# A nanobody against the histidine loop of a Rieske iron-sulfur subunit

A histidine set just after a pair of cysteines marks this site on the Rieske iron-sulfur subunit of the cytochrome bc1 complex from Actinomycetota. The binder is a 118-residue nanobody, and both chains are numbered sequentially. All complexes are modeled, and the binding outcomes drawn from them are predictions rather than measurements.

Target: MSAVGGAGGGRTAVADVDASAPVGTVVPAELDGLPVTVVRHEGGWVVVDDECTHAACPFGADGEVFDGHVLACNCHGSEFDLRTGEVLLGPAERALTVRALAVVEGRLVVAGDGPADRP

Starting nanobody: QVQLVESGGGLVQPGGSLRLSCAASGFTGTKYVTNWYRQVPGQGLEWVTSIDTGGYPEYADSVKGRFTVSRDNPKSTVSLQMNSLKPEDTGVYYCMAFVWGQRPPRHWGQGTQVTVSS

Predicted structure:
Amino acid sequence: MSAVGGAGGGRTAVADVDASAPVGTVVPAELDGLPVTVVRHEGGWVVVDDECTHAACPFGADGEVFDGHVLACNCHGSEFDLRTGEVLLGPAERALTVRALAVVEGRLVVAGDGPADRP
Amino acid sequence: QVQLVESGGGLVQPGGSLRLSCAASGFTGTKYVTNWYRQVPGQGLEWVTSIDTGGYPEYADSVKGRFTVSRDNPKSTVSLQMNSLKPEDTGVYYCMAFVWGQRPPRHWGQGTQVTVSS
């Protein structure tokens, strides 16, 4: 129940979370039938694929945020910048895809034409 | 308390070899992953190699075939054999132990300098 698709107005609702939840909140969710992870960082809310690009460890279960914007995989210690998805520390070598979320009527939804050119 | 100490760094000519060690204490009965990173001056940390709790190694493409990571459980030591060294391998090498279930889960050594220069 924490994730719903298709929230009117062309935005997809990702999770029901307390939009005032603190920086460092990591919540498993589902988007378009695929597991994803919702994260609160110092710049706002984002969603990423649930799996670390190194060994597919789930961020929703094992992710941790530190330094305001760094998502750490707690299986092998890879770190990613939540603002861009880039790898900050291996063993991961491929970036995450990061999508911005907006708060609409107490729900987190994928922002429309948010950050362009995210790979 | 958990402590990691790197050793074995030094100055070596291109094509030479070094063996680094990462000695761990305070980990009794605890499974952990060991990662090796290096820092080139003016750059961030670069992942070099990992050895997981089951002893399976992985390597960055830049070191595959030249570096070998291994673990010696009786001595609580992870070793990094570095062969065919190149000037671009120069940097400070850090081991990091990632300990599942600990807070904080990451424990860093102090680093050991490797310099590859003619």

The histidine, target H76, rests against binder V33 and forms a backbone hydrogen bond with binder N35. The nanobody's framework covers target L89, G90 and P91, while CDR3 runs past target N74 toward the acidic E64 and E79. Each variant is compared with its parent, the best design up to that point. Replacements are always in the binder.

## CDR3 and the loop around H76

The first variant carries W100R, replacing a tryptophan that lies against target N74. Computed binding goes up, and this variant becomes the parent. The arginine keeps the N74 contact and adds a salt bridge to target D62, while binder P105 reaches target F66. A positive charge probably suits this acidic edge better than an indole does.

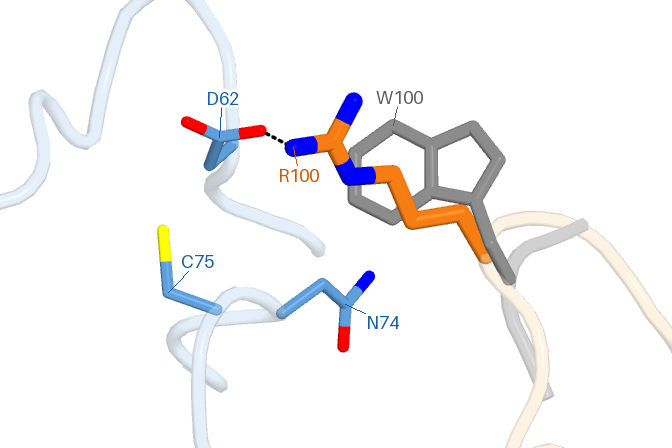
W100R near target D62, N74 and C75, with the old binder laid onto the new pose; the old side chain is gray, the new one orange and the target blue. Throughout, dashed lines are the polar contacts of just the one model drawn; the discussion ignores those that don't recur across predictions.

N35E and F98E replace the asparagine bonded to target H76 and the phenylalanine covering target N74, H76 and G77. The pair is predicted to be severely damaging. The nanobody cannot be placed reliably, so its contacts are unknown. Burying carboxylates against an already acidic target is a plausible cause, though neither replacement is isolated.

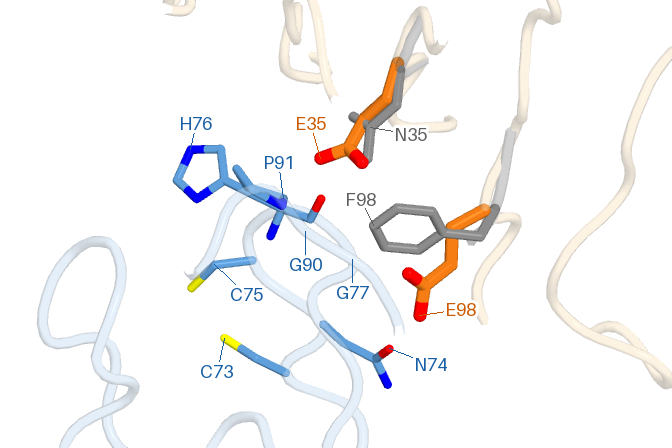
N35E and F98E beside target N74, H76 and G77, with the variant laid onto the parent's pose.

F98Y adds a hydroxyl to the same ring, and R106S removes an arginine that touches target F66 and G77, hydrogen-bonds to N74 and pairs with E79. Computed binding goes down. The tyrosine bonds to N74 but leaves H76, and the serine only grazes E79. The new bond apparently cannot repay these losses.

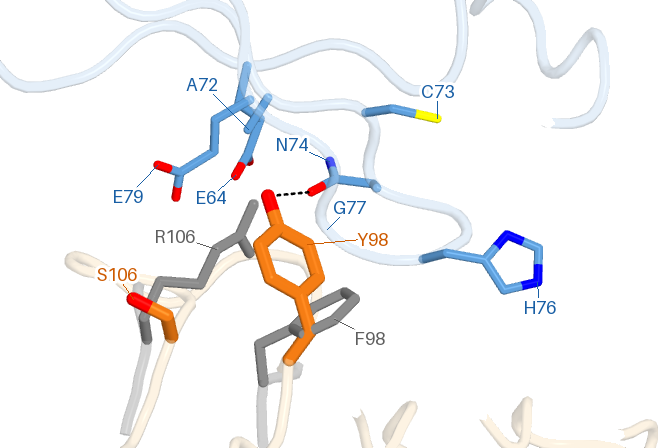
F98Y and R106S with target N74, H76, G77 and E79.

R100P gives up the arginine's contacts with target D62 and N74, while G101Y adds a side chain where glycine makes no lasting contact. The combination is predicted to be advantageous and is carried forward. Proline rests on target C75, and the tyrosine lies against D62 and C75 while its backbone bonds to that of N74. Binder Q102 and P104 also engage N74, and R106 bonds to the C73 backbone, although the R103 salt bridge to target E64 and the P105 contact disappear. A closer fit of the whole loop seems to outweigh the lost charge pairs.

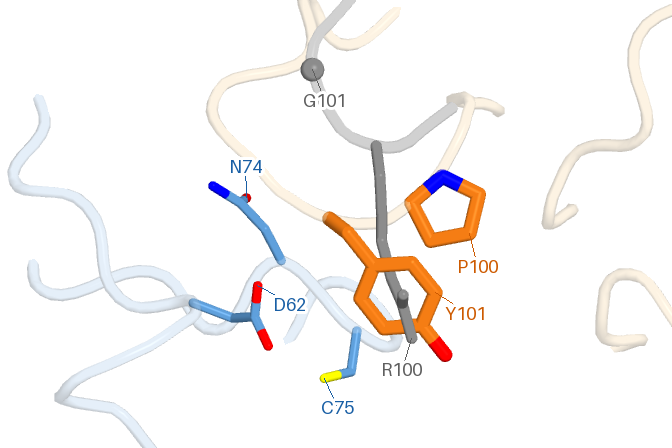
R100P and G101Y near target D62, N74 and C75, with the old binder laid onto the new pose.

## The CDR3 flank between E64 and E79

In the new parent, binder F98 spans target N74 through G77, and binder R103 leans on target E64. With F98Y and R103I, computed binding goes down sharply. The pose shifts, the tyrosine bonds to N74 but leaves C75, and the isoleucine finds no stable partner. Binder Y101 loses its backbone pairing with N74, suggesting that the loop is unseated.

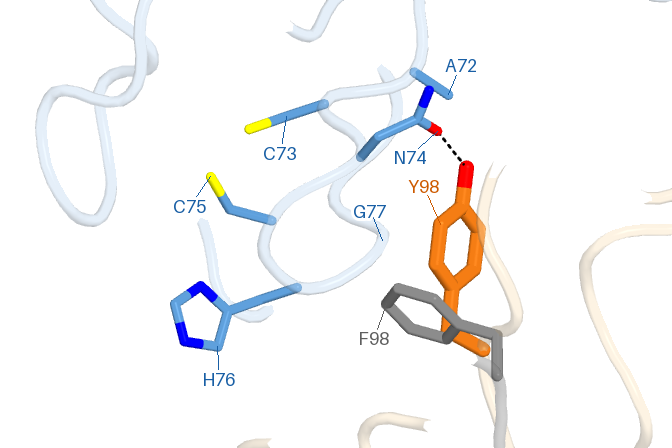
F98Y among target N74, C75, H76 and G77.

Another variant pairs R103I, at the E64 contact, with R106K. The parent's R106 touches target F66, bridges to E79, and hydrogen-bonds to N74 and the backbones of C73 and G77. The predicted damage is large. Isoleucine settles against F66 and N74, while lysine retains G77 and E79 but loses the bonds to C73 and N74. Its single amine probably cannot reproduce the reach of a guanidinium group.

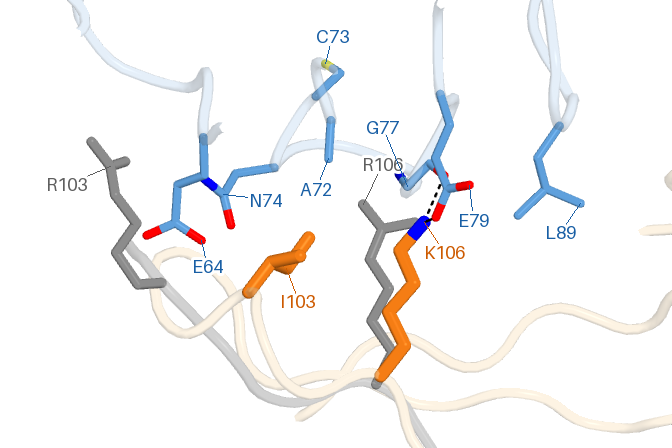
R103I and R106K with target E64, C73, N74, G77 and E79.

The same two arginine replacements, R103I and R106K, are next joined by P104E, which removes a proline resting on target N74. Computed binding falls far below the parent's. Lysine keeps the E79 salt bridge without the arginine's hydrogen bonds, isoleucine only brushes E64 and F66, and glutamate has no regular partner. The added negative charge may also be unwelcome here.

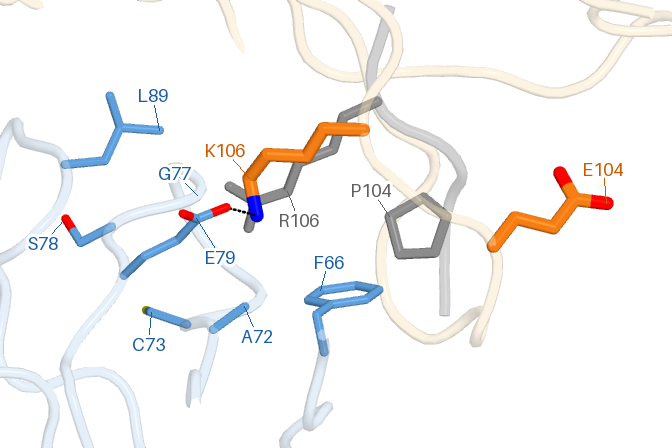
R106K and P104E with target F66, G77, E79 and L89.

F98Y, over target N74 through G77, is then combined with V99L, at a position that does not consistently touch the target. This variant is predicted to be damaging. Leucine likewise makes no lasting contact. The tyrosine bonds to the backbones of N74, H76 and G77, but binder Y101 loses its backbone pairing, so the added bonds may come at the expense of loop fit.

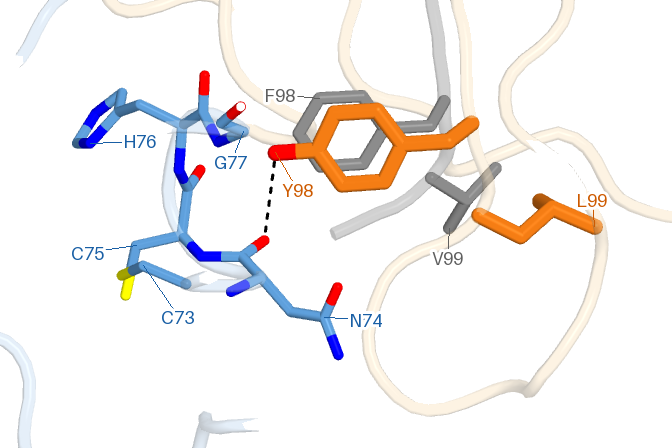
F98Y and V99L beside target C73 through G77.

## Positions facing H76 and N74

N35Q lengthens the amide bonded to the target H76 backbone, and P104N replaces the proline against target N74. Both together are predicted to be tolerated, with computed binding about level, and the parent stays. Glutamine preserves the H76 bond, and the backbone of residue 104 bonds to target E64, perhaps offsetting the loss of contact between binder R106 and target G77.

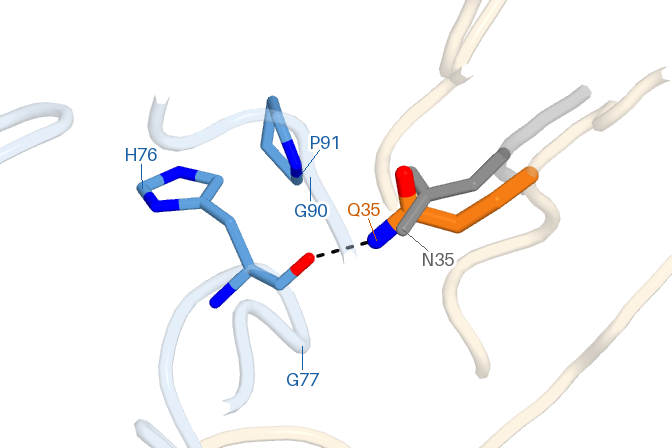
N35Q near target H76, G77, G90 and P91.

Y56D changes a CDR2 residue with no persistent target contact, alongside F98Y over the H76 loop and R103I at target E64. Computed binding goes down steeply. Neither aspartate nor isoleucine engages the target, and the tyrosine bonds to N74 while leaving C75 and H76. The result resembles that of F98Y and R103I alone, so the aspartate's role is unclear.

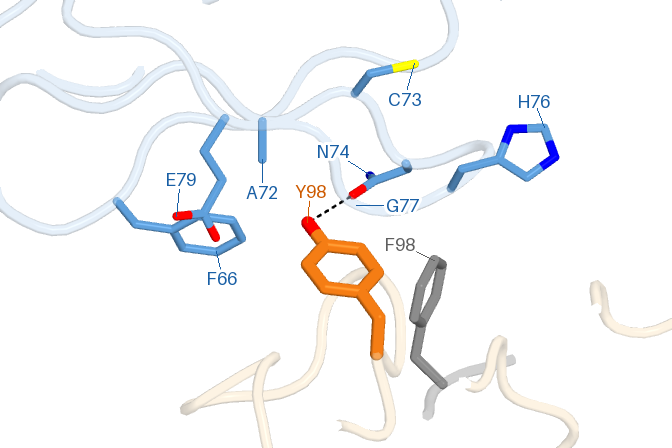
F98Y with target C73, N74, H76 and G77.

R106K by itself alters the arginine linking target F66, C73, N74, G77 and E79. Computed binding goes down. Lysine holds the E79 salt bridge and the G77 bond but releases F66, C73 and N74, and binder Q102 also loses its N74 bond. Charge alone is evidently insufficient, and arginine's broad, flat set of hydrogen-bond donors probably matters.

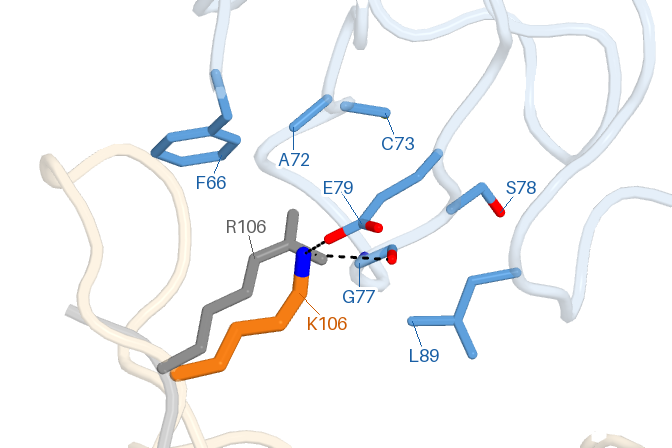
R106K with target F66, C73, G77 and E79.

F98Y, P100R and P104E change the ring over target N74 through G77 and the prolines touching C75 and N74. The set is predicted to be highly damaging. Arginine restores the salt bridge to target D62 and tyrosine bonds to the target backbone, but glutamate is unpartnered. Binder Y101 and Q102 both lose their backbone bonds to N74, which the recovered charge pair apparently cannot make up for.

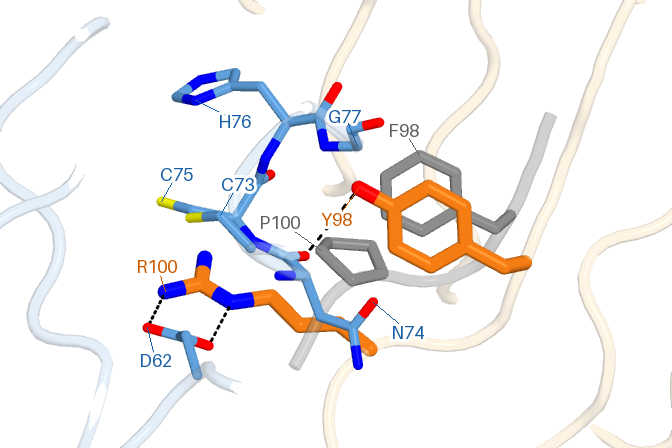
F98Y and P100R with target D62, N74, C75 and H76.

R103I alone replaces the arginine lying along target E64. It is predicted to be damaging. Isoleucine scarcely reaches E64, and binder Y101 gains a hydrogen bond to D62 but loses its backbone pairing with N74. A long, positive side chain likely suits the glutamate and helps position the loop.

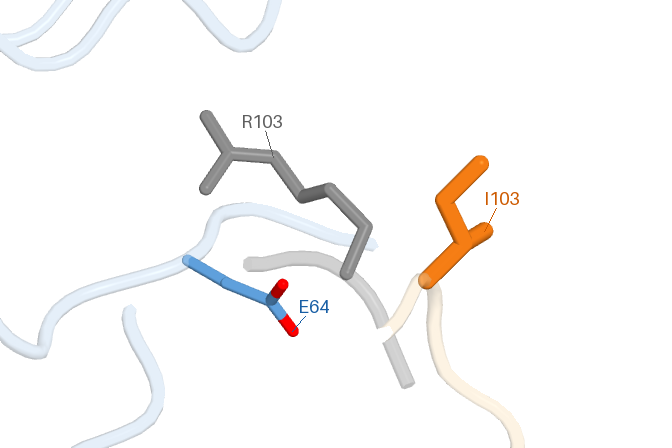
R103I beside target E64, with the old binder laid onto the new pose.

Q102F replaces a glutamine whose backbone bonds to target N74, together with R103I at the E64 contact. Computed binding drops a long way. Residue 103 now touches E64 and bonds to it through the backbone, but phenylalanine only skims E64 and N74, and binder Y101 loses its hold on the N74 backbone and C75. Adjacent hydrophobic side chains seem poorly matched to this polar surface.

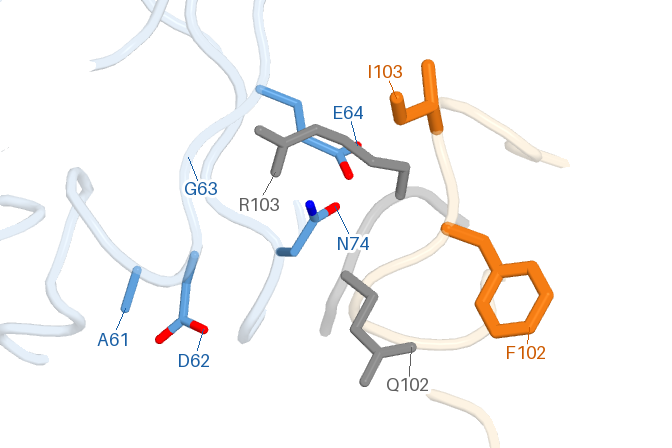
Q102F and R103I near target D62, G63, E64 and N74.

## The surface over C75 and H76

F98Y on its own adds just a hydroxyl to the ring spanning target N74 through G77. Computed binding goes down markedly. The tyrosine bonds to the backbones of C75, H76 and G77, yet the binder loses the contact of Y37 with G90 and the pairing of Y101 with N74. The space probably fits phenylalanine closely, so that accommodating the hydroxyl disturbs its neighbors.

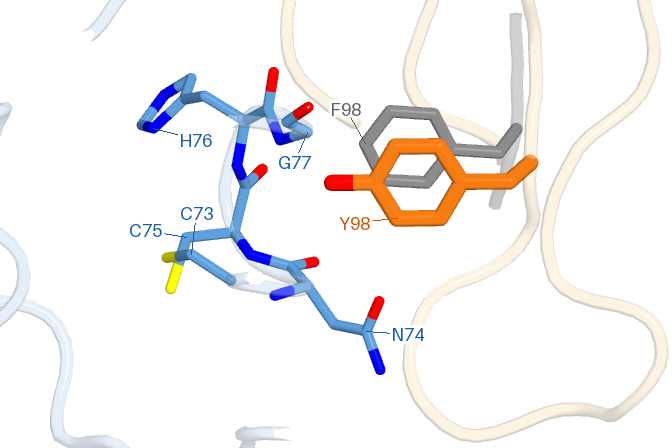
F98Y against target C73 through G77.

F98Y is next grouped with P104A and R106S, which remove the proline on target N74 and the arginine network running from C73 to E79. Heavy damage is predicted. The tyrosine still covers N74 through G77 and bonds to C73 and N74, but neither small residue maintains a contact, and the bond from binder Q102 to N74 is lost. The short side chains likely leave this flank unsupported.

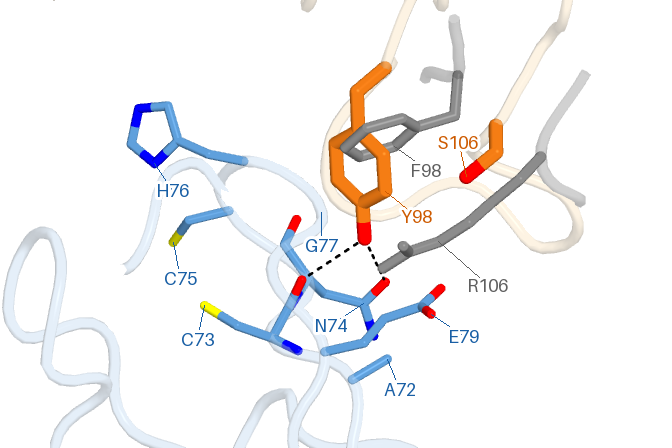
F98Y and R106S with target C73, N74, G77 and E79.

N35M exchanges the amide bonded to the target H76 backbone for a thioether. Computed binding goes down substantially. Methionine touches H76 without the hydrogen bond, binder Y101 loses its backbone pairing, and binder D61 comes close to the like-charged target E93. Since the glutamine variant keeps the bond and is tolerated, a neutral amide appears to be what this position needs.

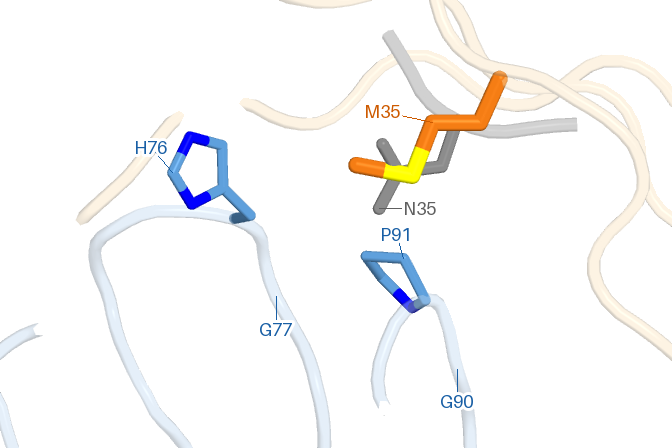
N35M near target H76, G77, G90 and P91.

V33T changes a valine in slight contact with target C75 and H76, accompanied by F98Y over the same loop and R103Y at target E64. The variant is predicted to be strongly damaging. Threonine bonds to the C75 backbone and touches H76, Y103 moves to F66, and Y98 bonds to N74 but leaves C75 and H76. F98Y could account for the decline by itself, so the other replacements cannot be judged.

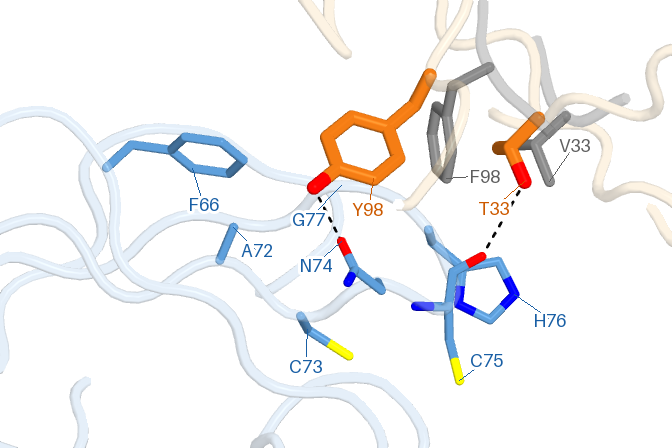
V33T and F98Y with target N74, C75, H76 and G77.

V33L enlarges the valine that grazes target C75 and H76, while P100V and P104T replace the prolines on C75 and N74. Computed binding goes up, and all three are kept. Leucine sits against H76, whereas V100 only brushes N74 and C75, and T104 only brushes E64. Better coverage of the histidine may help, but no replacement is isolated. With binder R106 leaving G77 and Y37 losing some contact with G90, the contacts do not fully explain the gain.

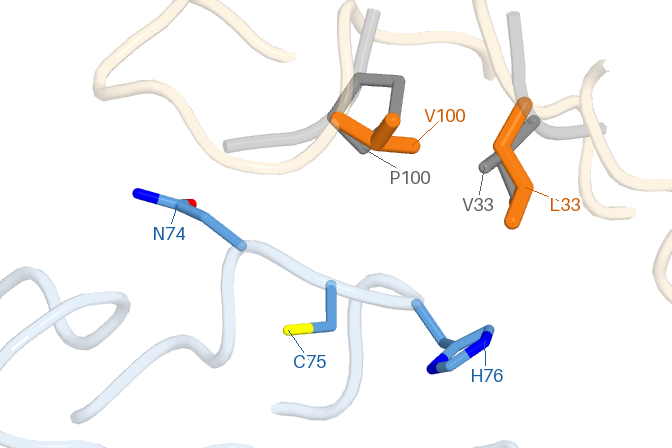
V33L and P100V with target N74, C75 and H76.

## The resulting interface

This last variant is the best overall. It differs from the start by V33L, W100V, G101Y and P104T, its computed binding is far higher, and its interface is modeled with confidence.

Final nanobody: QVQLVESGGGLVQPGGSLRLSCAASGFTGTKYLTNWYRQVPGQGLEWVTSIDTGGYPEYADSVKGRFTVSRDNPKSTVSLQMNSLKPEDTGVYYCMAFVVYQRTPRHWGQGTQVTVSS

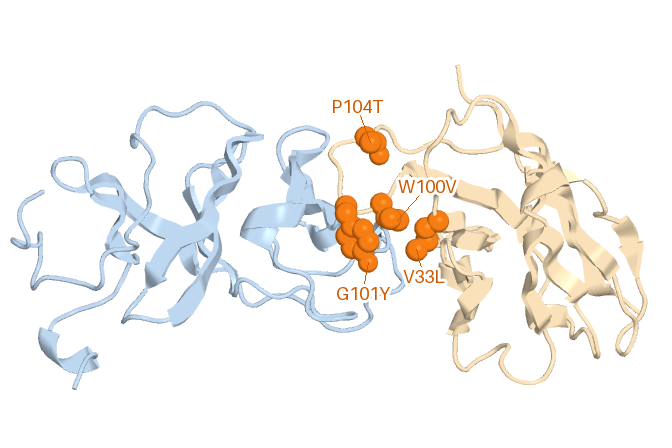
The final complex, with the target pale blue, the binder pale orange and side chains that differ from the start shown as orange spheres.

The predictions favor a binder that surrounds target N74 through G77 with phenylalanine at position 98, a neutral amide at 35 bonded to the H76 backbone, and possibly leucine at 33 against the histidine. Tyrosine at 101 covers C75, and the backbones of 101 and 102 bond to N74. Arginine is preferred at 103, beside target E64, and at 106, where it reaches F66, C73 and N74. Positions 100 and 104 accept more than one kind of side chain. Binder Y37, L45, W47 and W108 cover target L89 through P91, and binder E58 bonds to target H54, but these positions are untested.

The predictions argue against tyrosine at 98, methionine at 35, paired acidic residues at 35 and 98, isoleucine at 103, and lysine or probably serine at 106. An extra hydrogen bond or salt bridge is not expected to help when it pulls the CDR3 backbone away from target N74.